# Designing a minibinder against a PIN domain protein

The target is a PIN domain-containing protein from Candidatus Marsarchaeota group 2, and the binder is an 87-residue minibinder. None of these designs has been made or tested; all structures and binding effects are computed.

Target sequence, possibly one domain of the protein: MLRSLITRWIFAVCWGRRELNATSVYVDSNVFIAPLLYDNPRSEAAAAVLRMIETKKVSAYTSTLTWDEVVWVVRRTLGKADSIEAGKKLLGFPNLRFIPTSEEVVRGAQGLVADWDLDPRDAIHIASALSKRVNILVSDDSDLNVPAGLRRLSTGSFIEERG

Starting binder: MSEKFEELLRRASELAPMSPRRQALLRSFLEFFAEEAEAAGLGDIEVDDEFVKRFLRDFRFSLWLGPEGTAEEQRKRARKFVERLRQ

The target site combines helices and loops. It offers hydrophobic side chains such as Phe32, Leu36, Leu78, Leu90 and Phe93, along with the acidic Asp39, Glu44, Asp82 and Glu85 and the basic Arg51 and Lys89.

Each round mutates the running best, initially the starting binder, and compares the variant with it. Mutations always refer to binder residues.

## Round 1: Leu56→Lys and Arg60→Val

These mutations are expected to weaken binding greatly, so the starting binder stays.

Both sit in helix 3. Leu56 only grazes target Asp39, but Arg60 lies along target residues Leu36 to Asp39, hydrogen-bonding to the Leu36 backbone and forming a salt bridge with Asp39. Valine is too short and nonpolar to do this. That explanation is an inference, since the variant cannot be placed reliably on the target.

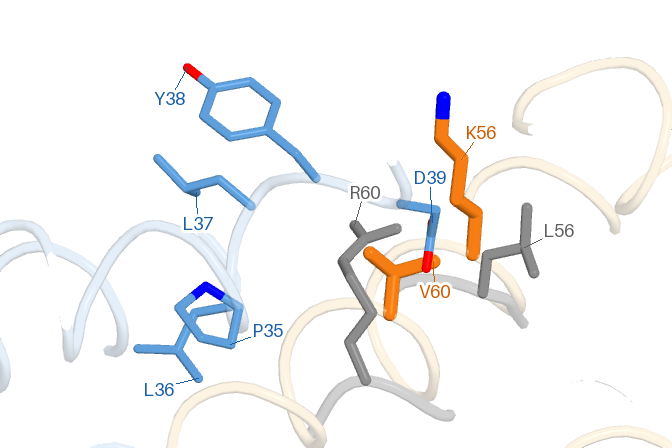
Arg60→Val and Leu56→Lys overlaid on the earlier pose, with old side chains gray, new ones orange and target Pro35 to Asp39 blue. Dashes in these pictures mark polar contacts in a single prediction; the discussion ignores those that don't recur across predictions.

## Round 2: Phe61→Leu and Glu68→Gly

The predicted binding outlook is negative, and the pair is dropped.

Phe61, in helix 3, rests against target Leu36, Leu78, Asp82 and Ala86; the smaller leucine reaches only Leu78 and Asp82. In the following loop, glycine removes the salt bridge from Glu68 to target Arg51. Either loss could explain the decline.

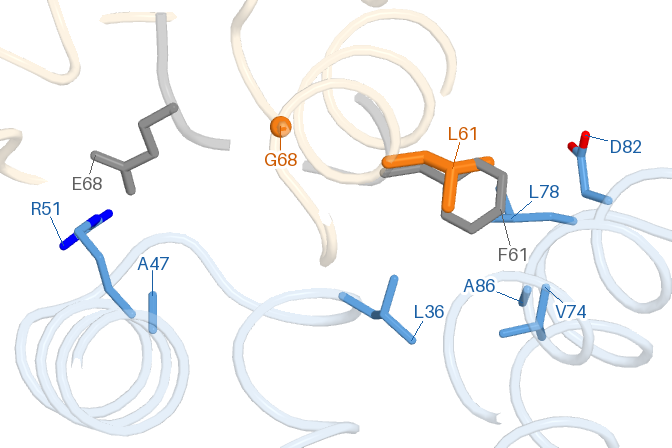
Phe61→Leu and Glu68→Gly with target Leu36, Arg51, Leu78, Asp82 and Ala86.

## Round 3: Arg22→Phe and Glu68→Arg

With these mutations on the binder, computed affinity decreases sharply relative to the running best. Neither is kept.

Arg22, in helix 2, pairs with target Asp39, while Glu68 pairs with target Arg51. No dependable complex emerges, plausibly because phenylalanine erases the first attraction and arginine turns the second into repulsion.

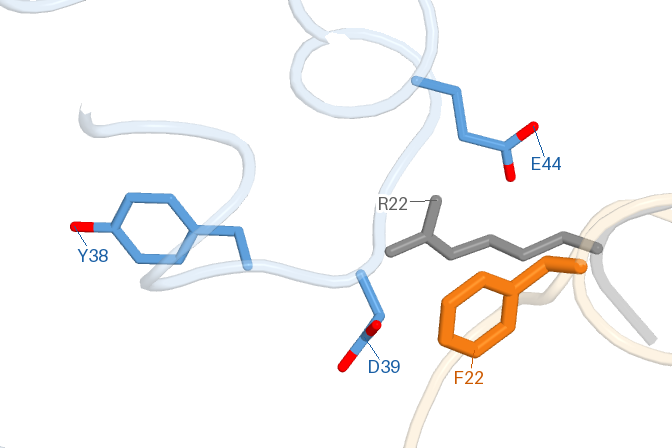
Arg22→Phe overlaid near target Tyr38, Asp39 and Glu44.

## Round 4: Leu65→Asp and Arg77→His

Predicted affinity is greatly diminished versus the running best, which stands.

Loop residue Leu65 leans on target Lys89, and Arg77 in helix 4 forms a salt bridge with target Asp82. Aspartate is costly to shield from water, and histidine is shorter than arginine and mostly neutral. Both may matter, though the variant's placement is uncertain.

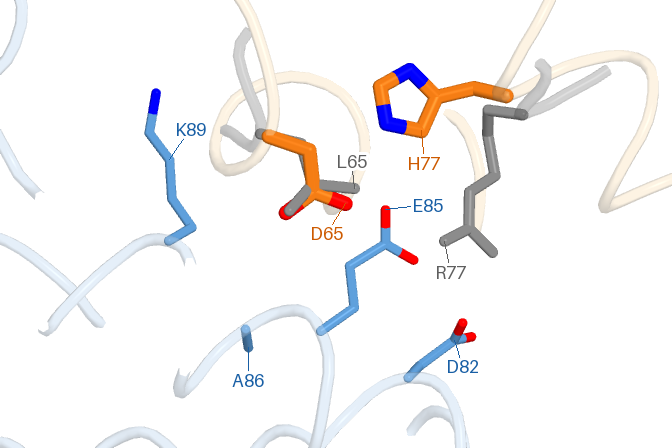
Leu65→Asp and Arg77→His overlaid near target Asp82, Glu85, Ala86 and Lys89.

## Round 5: Arg60→Asp and Phe61→Tyr

When you put these into the binder, modelled affinity falls steeply, so both are discarded.

The new contacts are unresolved. Aspartate would bring negative charge to where Arg60 pairs with target Asp39, and tyrosine would add a hydroxyl to the ring lying against target Leu36 and Leu78. Repulsion and a poorly accommodated polar group are both possible causes.

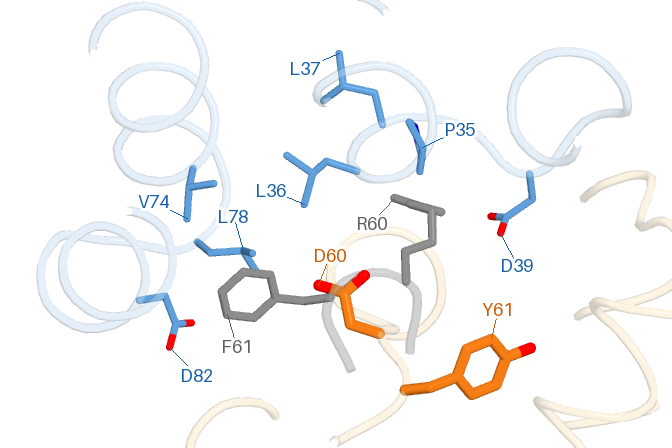
Arg60→Asp and Phe61→Tyr overlaid near target Leu36, Asp39, Leu78 and Asp82.

## Round 6: Met18→Arg and Arg77→Lys

This variant is predicted to bind less tightly than the running best and is set aside.

Loop residue Met18 touches target Asp39, whereas arginine finds no lasting partner despite its complementary charge. Lys77 pairs with target Glu85 in place of Asp82, and sits near the like-charged target Lys89. Elsewhere, binder Pro17 replaces Ala16 against target Asp39, binder Trp64 gains target Pro35, and binder Arg22 loses target Glu44. The placement of a charge seems to matter as well as its sign.

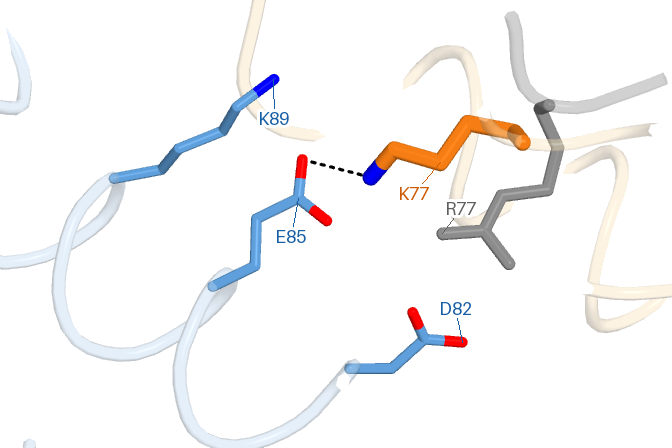
Arg77→Lys with target Asp82, Glu85 and Lys89.

## Round 7: Ala16→Ser and Asp44→Glu

These mutations are expected to improve binding, and the variant becomes the running best.

Both lie in loops. Ser16 touches target Asp39 just as alanine does, and binder residue 44 has no persistent target contact in either form. Serine adds a hydroxyl and glutamate adds length, but the contacts do not explain the gain or show which is responsible.

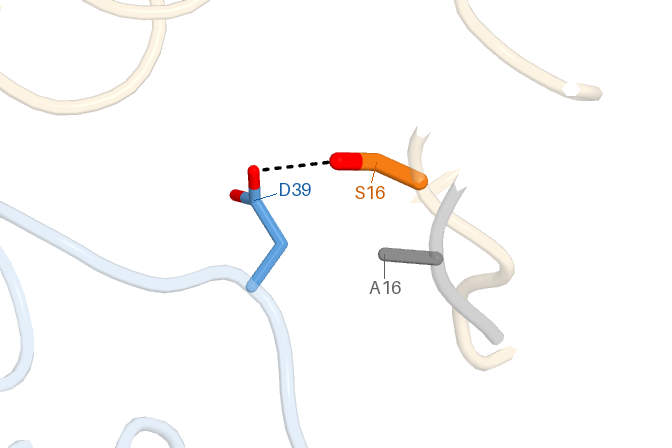
Ala16→Ser beside target Asp39.

## Round 8: Arg22→Phe and Arg60→Phe

The computed binding outlook is strongly negative, and neither mutation is retained.

Both arginines form salt bridges with target Asp39, and Arg22 also rests on target Glu44. The variant has no trustworthy binding arrangement. Phenylalanine supplies bulk without charge or hydrogen-bond donors, which probably suits this acidic patch poorly.

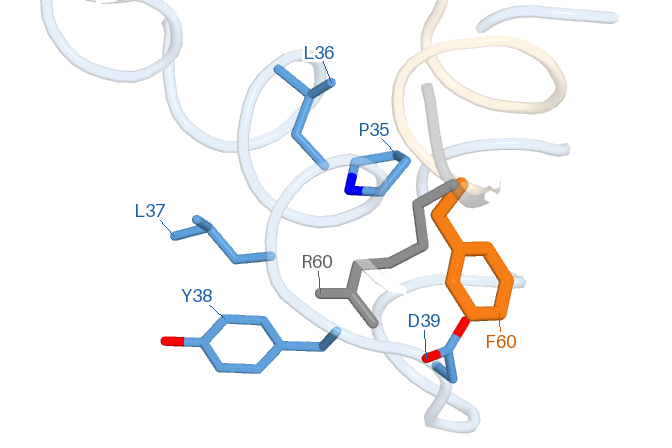
Arg60→Phe overlaid near target Pro35 to Asp39.

## Round 9: Phe59→Tyr and Lys76→Phe

With this pair on the binder, predicted affinity drops far below that of the running best, which is unchanged.

Phe59, in helix 3, only brushes target Asp39, while Lys76, in helix 4, forms a salt bridge with target Glu85. Losing that bridge may hurt, as may the added hydroxyl at 59, but there is no reliable complex to inspect.

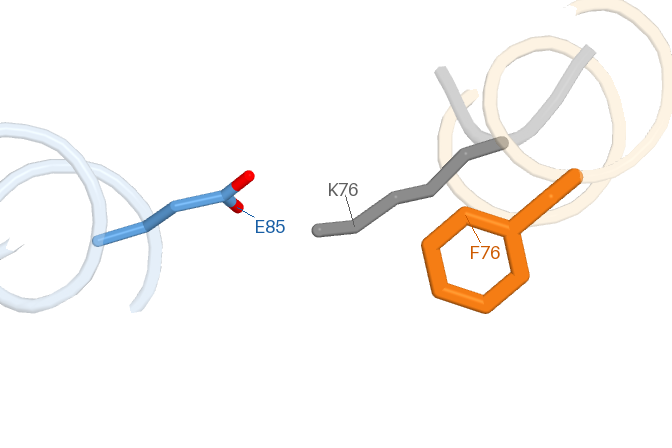
Lys76→Phe overlaid near target Glu85.

## Round 10: Phe61→Ile and Gly66→Asp

Modelled affinity is much diminished versus the running best, so the pair is rejected.

Isoleucine keeps target Leu36 and Leu78 but loses the ring's contacts with target Glu85 and Ala86. Loop residue Gly66 skims target Glu54, whereas aspartate engages nothing consistently. Binder Arg60 gains a hydrogen bond to the target Leu37 backbone, but binder Leu65 trades target Leu90 and Phe93 for Glu85. Poorer hydrophobic packing is a plausible cause.

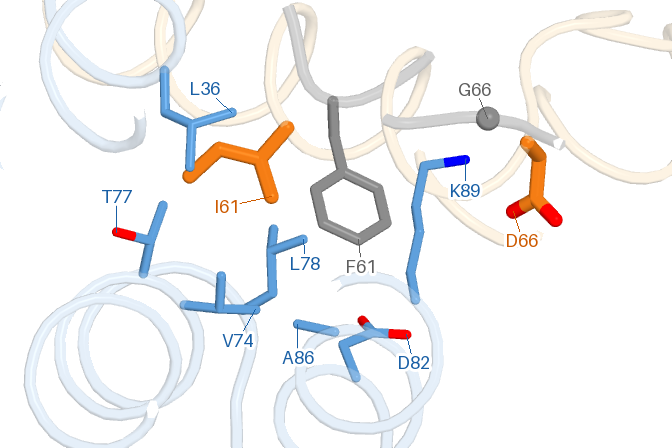
Phe61→Ile and Gly66→Asp with target Leu36, Leu78, Ala86 and Lys89.

## Round 11: Leu65→Phe and Arg84→Tyr

When you introduce these mutations, predicted affinity falls sharply. Neither goes forward.

Leu65 nestles against target Lys89, Leu90 and Phe93, and Arg84 in helix 4 pairs with target Asp82. A rigid ring might crowd the leucine's site, and tyrosine cannot preserve the salt bridge. The variant's position is too uncertain to confirm either cause.

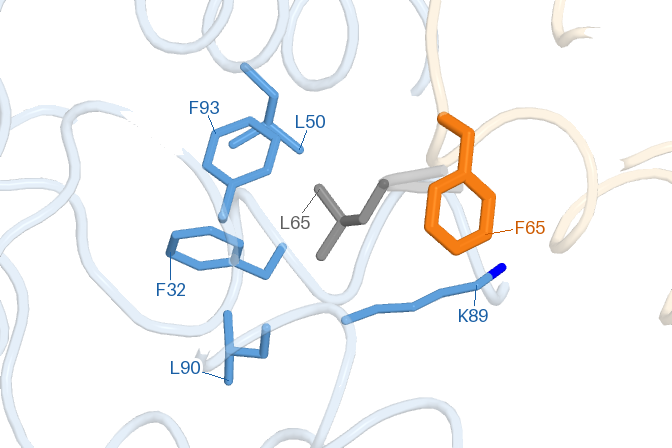
Leu65→Phe overlaid near target Phe32, Leu50, Lys89, Leu90 and Phe93.

## Round 12: Phe59→Tyr and Arg77→Ile

The modelled complex is far weaker than that of the running best, which stays.

Neither new side chain holds a target contact, so the salt bridge from position 77 to target Asp82 disappears. Binder Lys80 also loses its bridge to target Glu85, and binder Arg60 leaves target Tyr38. The gains apparently fail to compensate: binder Phe61 makes a backbone hydrogen bond to target Lys89, binder Leu65 reaches target Phe32, and binder Glu73 escapes the like charge of target Glu85. Phe59→Tyr is never tried alone, so its share is unknown.

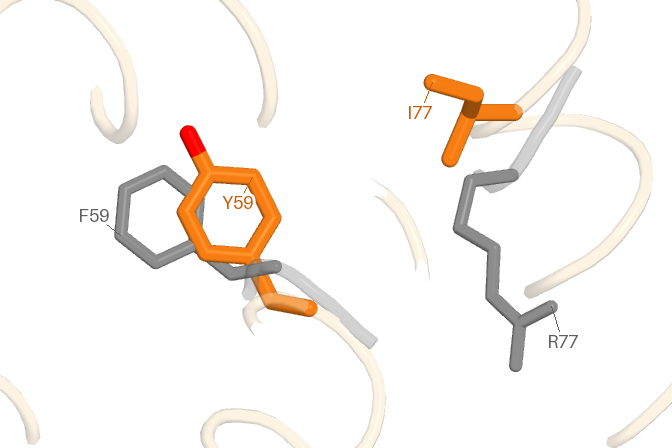
Arg77→Ile and Phe59→Tyr, with the old binder overlaid on the new pose.

## Round 13: Arg22→Glu and Asp58→Glu

For this variant, computed affinity decreases greatly relative to the running best, and both mutations are dropped.

Glu22 would put an acid where arginine meets target Asp39 and Glu44. In helix 3, Glu58 retains a negative charge that already lies near target Asp82. Repulsion is a reasonable inference, although no clear binding mode is found.

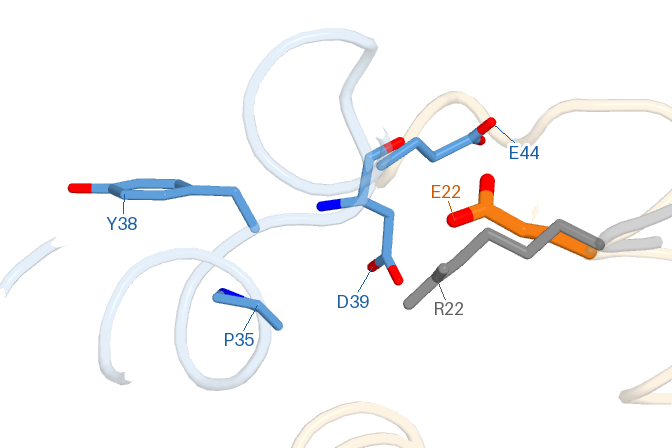
Arg22→Glu overlaid near target Pro35, Tyr38, Asp39 and Glu44.

## Round 14: Pro17→Asp and Phe51→Leu

Predicted affinity is improved over the running best, and both mutations are carried forward.

Loop residue Pro17 hardly reaches target Asp39. Asp17 makes a backbone-to-backbone hydrogen bond with it and settles against target Asn40 and Pro41. An acid beside an acid looks unpromising, but this bond belongs to the main chain. Replacing proline frees an amide NH and relaxes the backbone, which may allow the closer fit. Position 51, in helix 3, makes no sustained target contact before or after, though an indirect contribution remains possible.

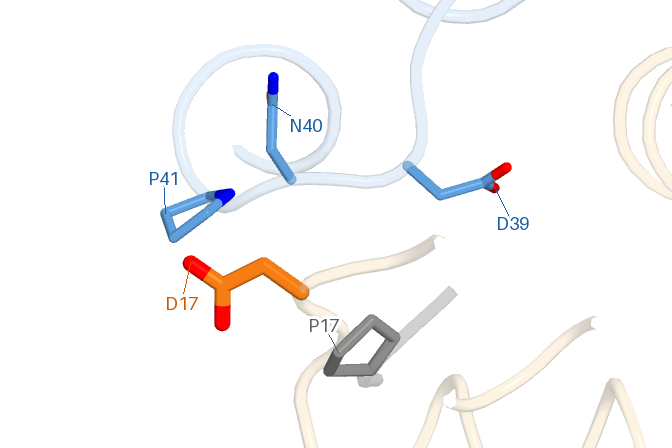
Pro17→Asp with target Asp39, Asn40 and Pro41.

## Round 15: Arg57→Lys and Arg60→Tyr

The predicted outlook for binding is very unfavorable, leaving the running best in place.

Arg57, in helix 3, touches target Thr77. Arg60 spans target Pro35 to Asp39, with its hydrogen bond and salt bridge intact. The variant cannot be positioned with confidence. Lysine preserves charge while tyrosine does not, making position 60 the likelier, but unproven, cause.

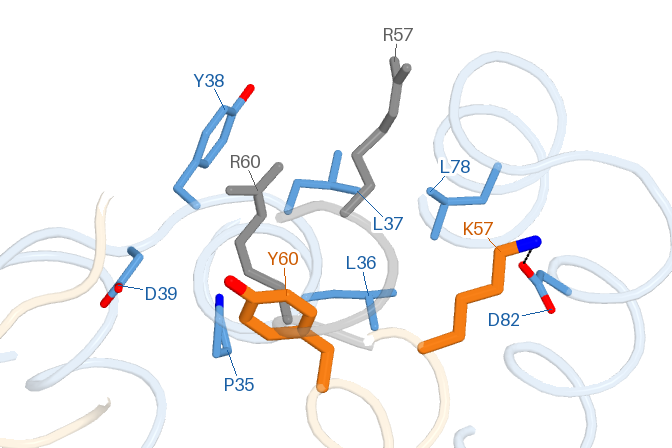
Arg60→Tyr and Arg57→Lys with target Pro35 to Asp39, Leu78 and Asp82.

## Round 16: Phe61→Met and Leu65→Gly

When you make these substitutions, computed affinity falls a long way, and neither is adopted.

Methionine retains target Leu78 and Ala86 but loses Leu36 and Asp82. Leu65 fits against target Leu50, Lys89, Leu90 and Phe93, whereas glycine merely skirts target Glu54, Lys89 and Phe93. Binder Arg57 and Trp64 gain target Leu78 and Phe32 respectively, while binder Asp17 loses target Pro41. The hydrophobic surface is probably left underfilled.

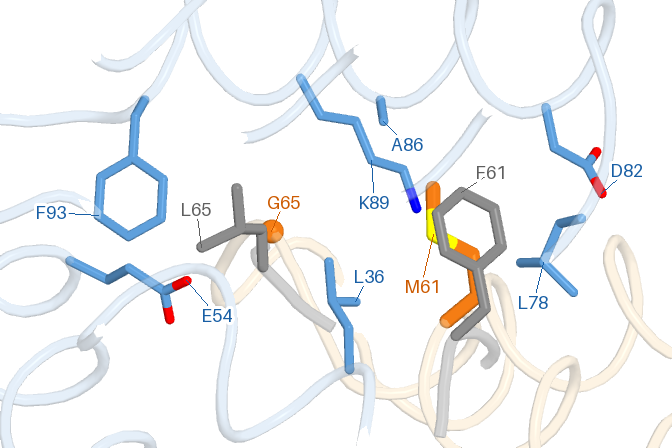
Phe61→Met and Leu65→Gly with target Leu36, Leu78, Ala86, Lys89 and Phe93.

## Round 17: Ser19→Lys and Arg57→Ser

This variant is predicted to bind much less tightly than the running best and is discarded.

Loop residue Ser19 hydrogen-bonds to target Glu44 through both backbone and side chain. Lysine offers a complementary charge but may be too long for that geometry, while serine at 57 may fall short of target Thr77. Without a credible complex, both ideas remain tentative.

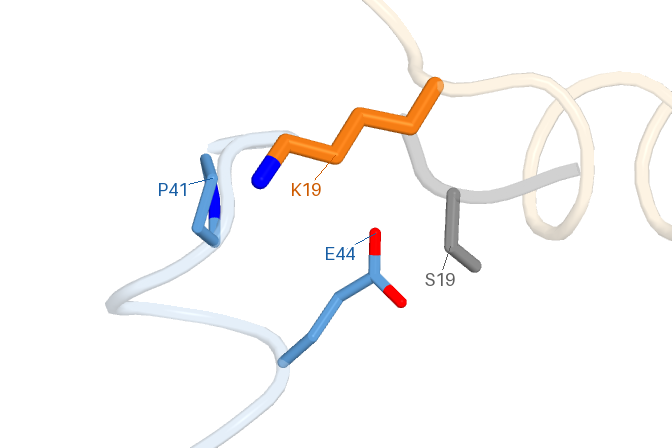
Ser19→Lys overlaid near target Pro41 and Glu44.

## What the target wants from a binder

The overall best is the round 14 design, carrying Ala16→Ser, Pro17→Asp, Asp44→Glu and Phe51→Leu. It is predicted to bind far better than the start, with a confidently modelled interface.

Final binder: MSEKFEELLRRASELSDMSPRRQALLRSFLEFFAEEAEAAGLGEIEVDDELVKRFLRDFRFSLWLGPEGTAEEQRKRARKFVERLRQ

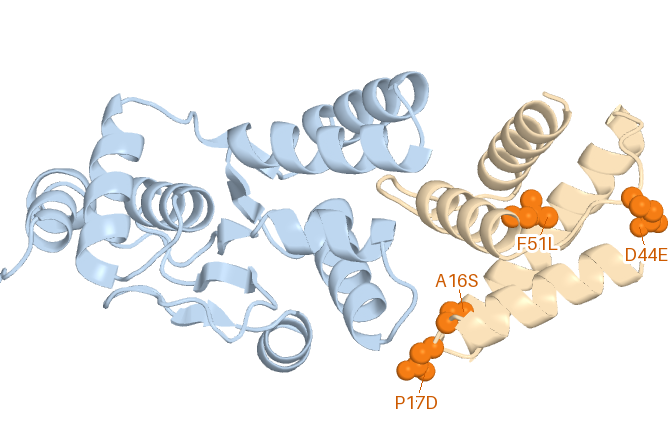
The final complex, with the target pale blue, the binder pale orange and side chains that differ from the start as orange spheres.

Because every round pairs mutations, preferences at single positions are inferred. Around target Asp39 and Glu44, the predictions favor arginines at binder positions 22 and 60 and a small hydrogen-bonding side chain at 19. They also favor a loop that meets the target backbone, as it does with Asp17.

On the hydrophobic surface, they favor binder Phe61 against target Leu36, Leu78 and Ala86, and binder Leu65 against target Leu90 and Phe93. Binder Trp64 contacts target Leu36, Val70, Ala86 and Lys89 and hydrogen-bonds to the target Phe32 backbone, although no round tests its importance. Along helix 4, the favored design directs the long, positive Arg77, Lys80 and Arg84 toward target Asp82.

The predictions argue against neutralizing or reversing these positive charges, reshaping the side chains at 61 and 65, or adding charge without regard to reach. The favored changes leave those central residues intact and adjust the positions around them.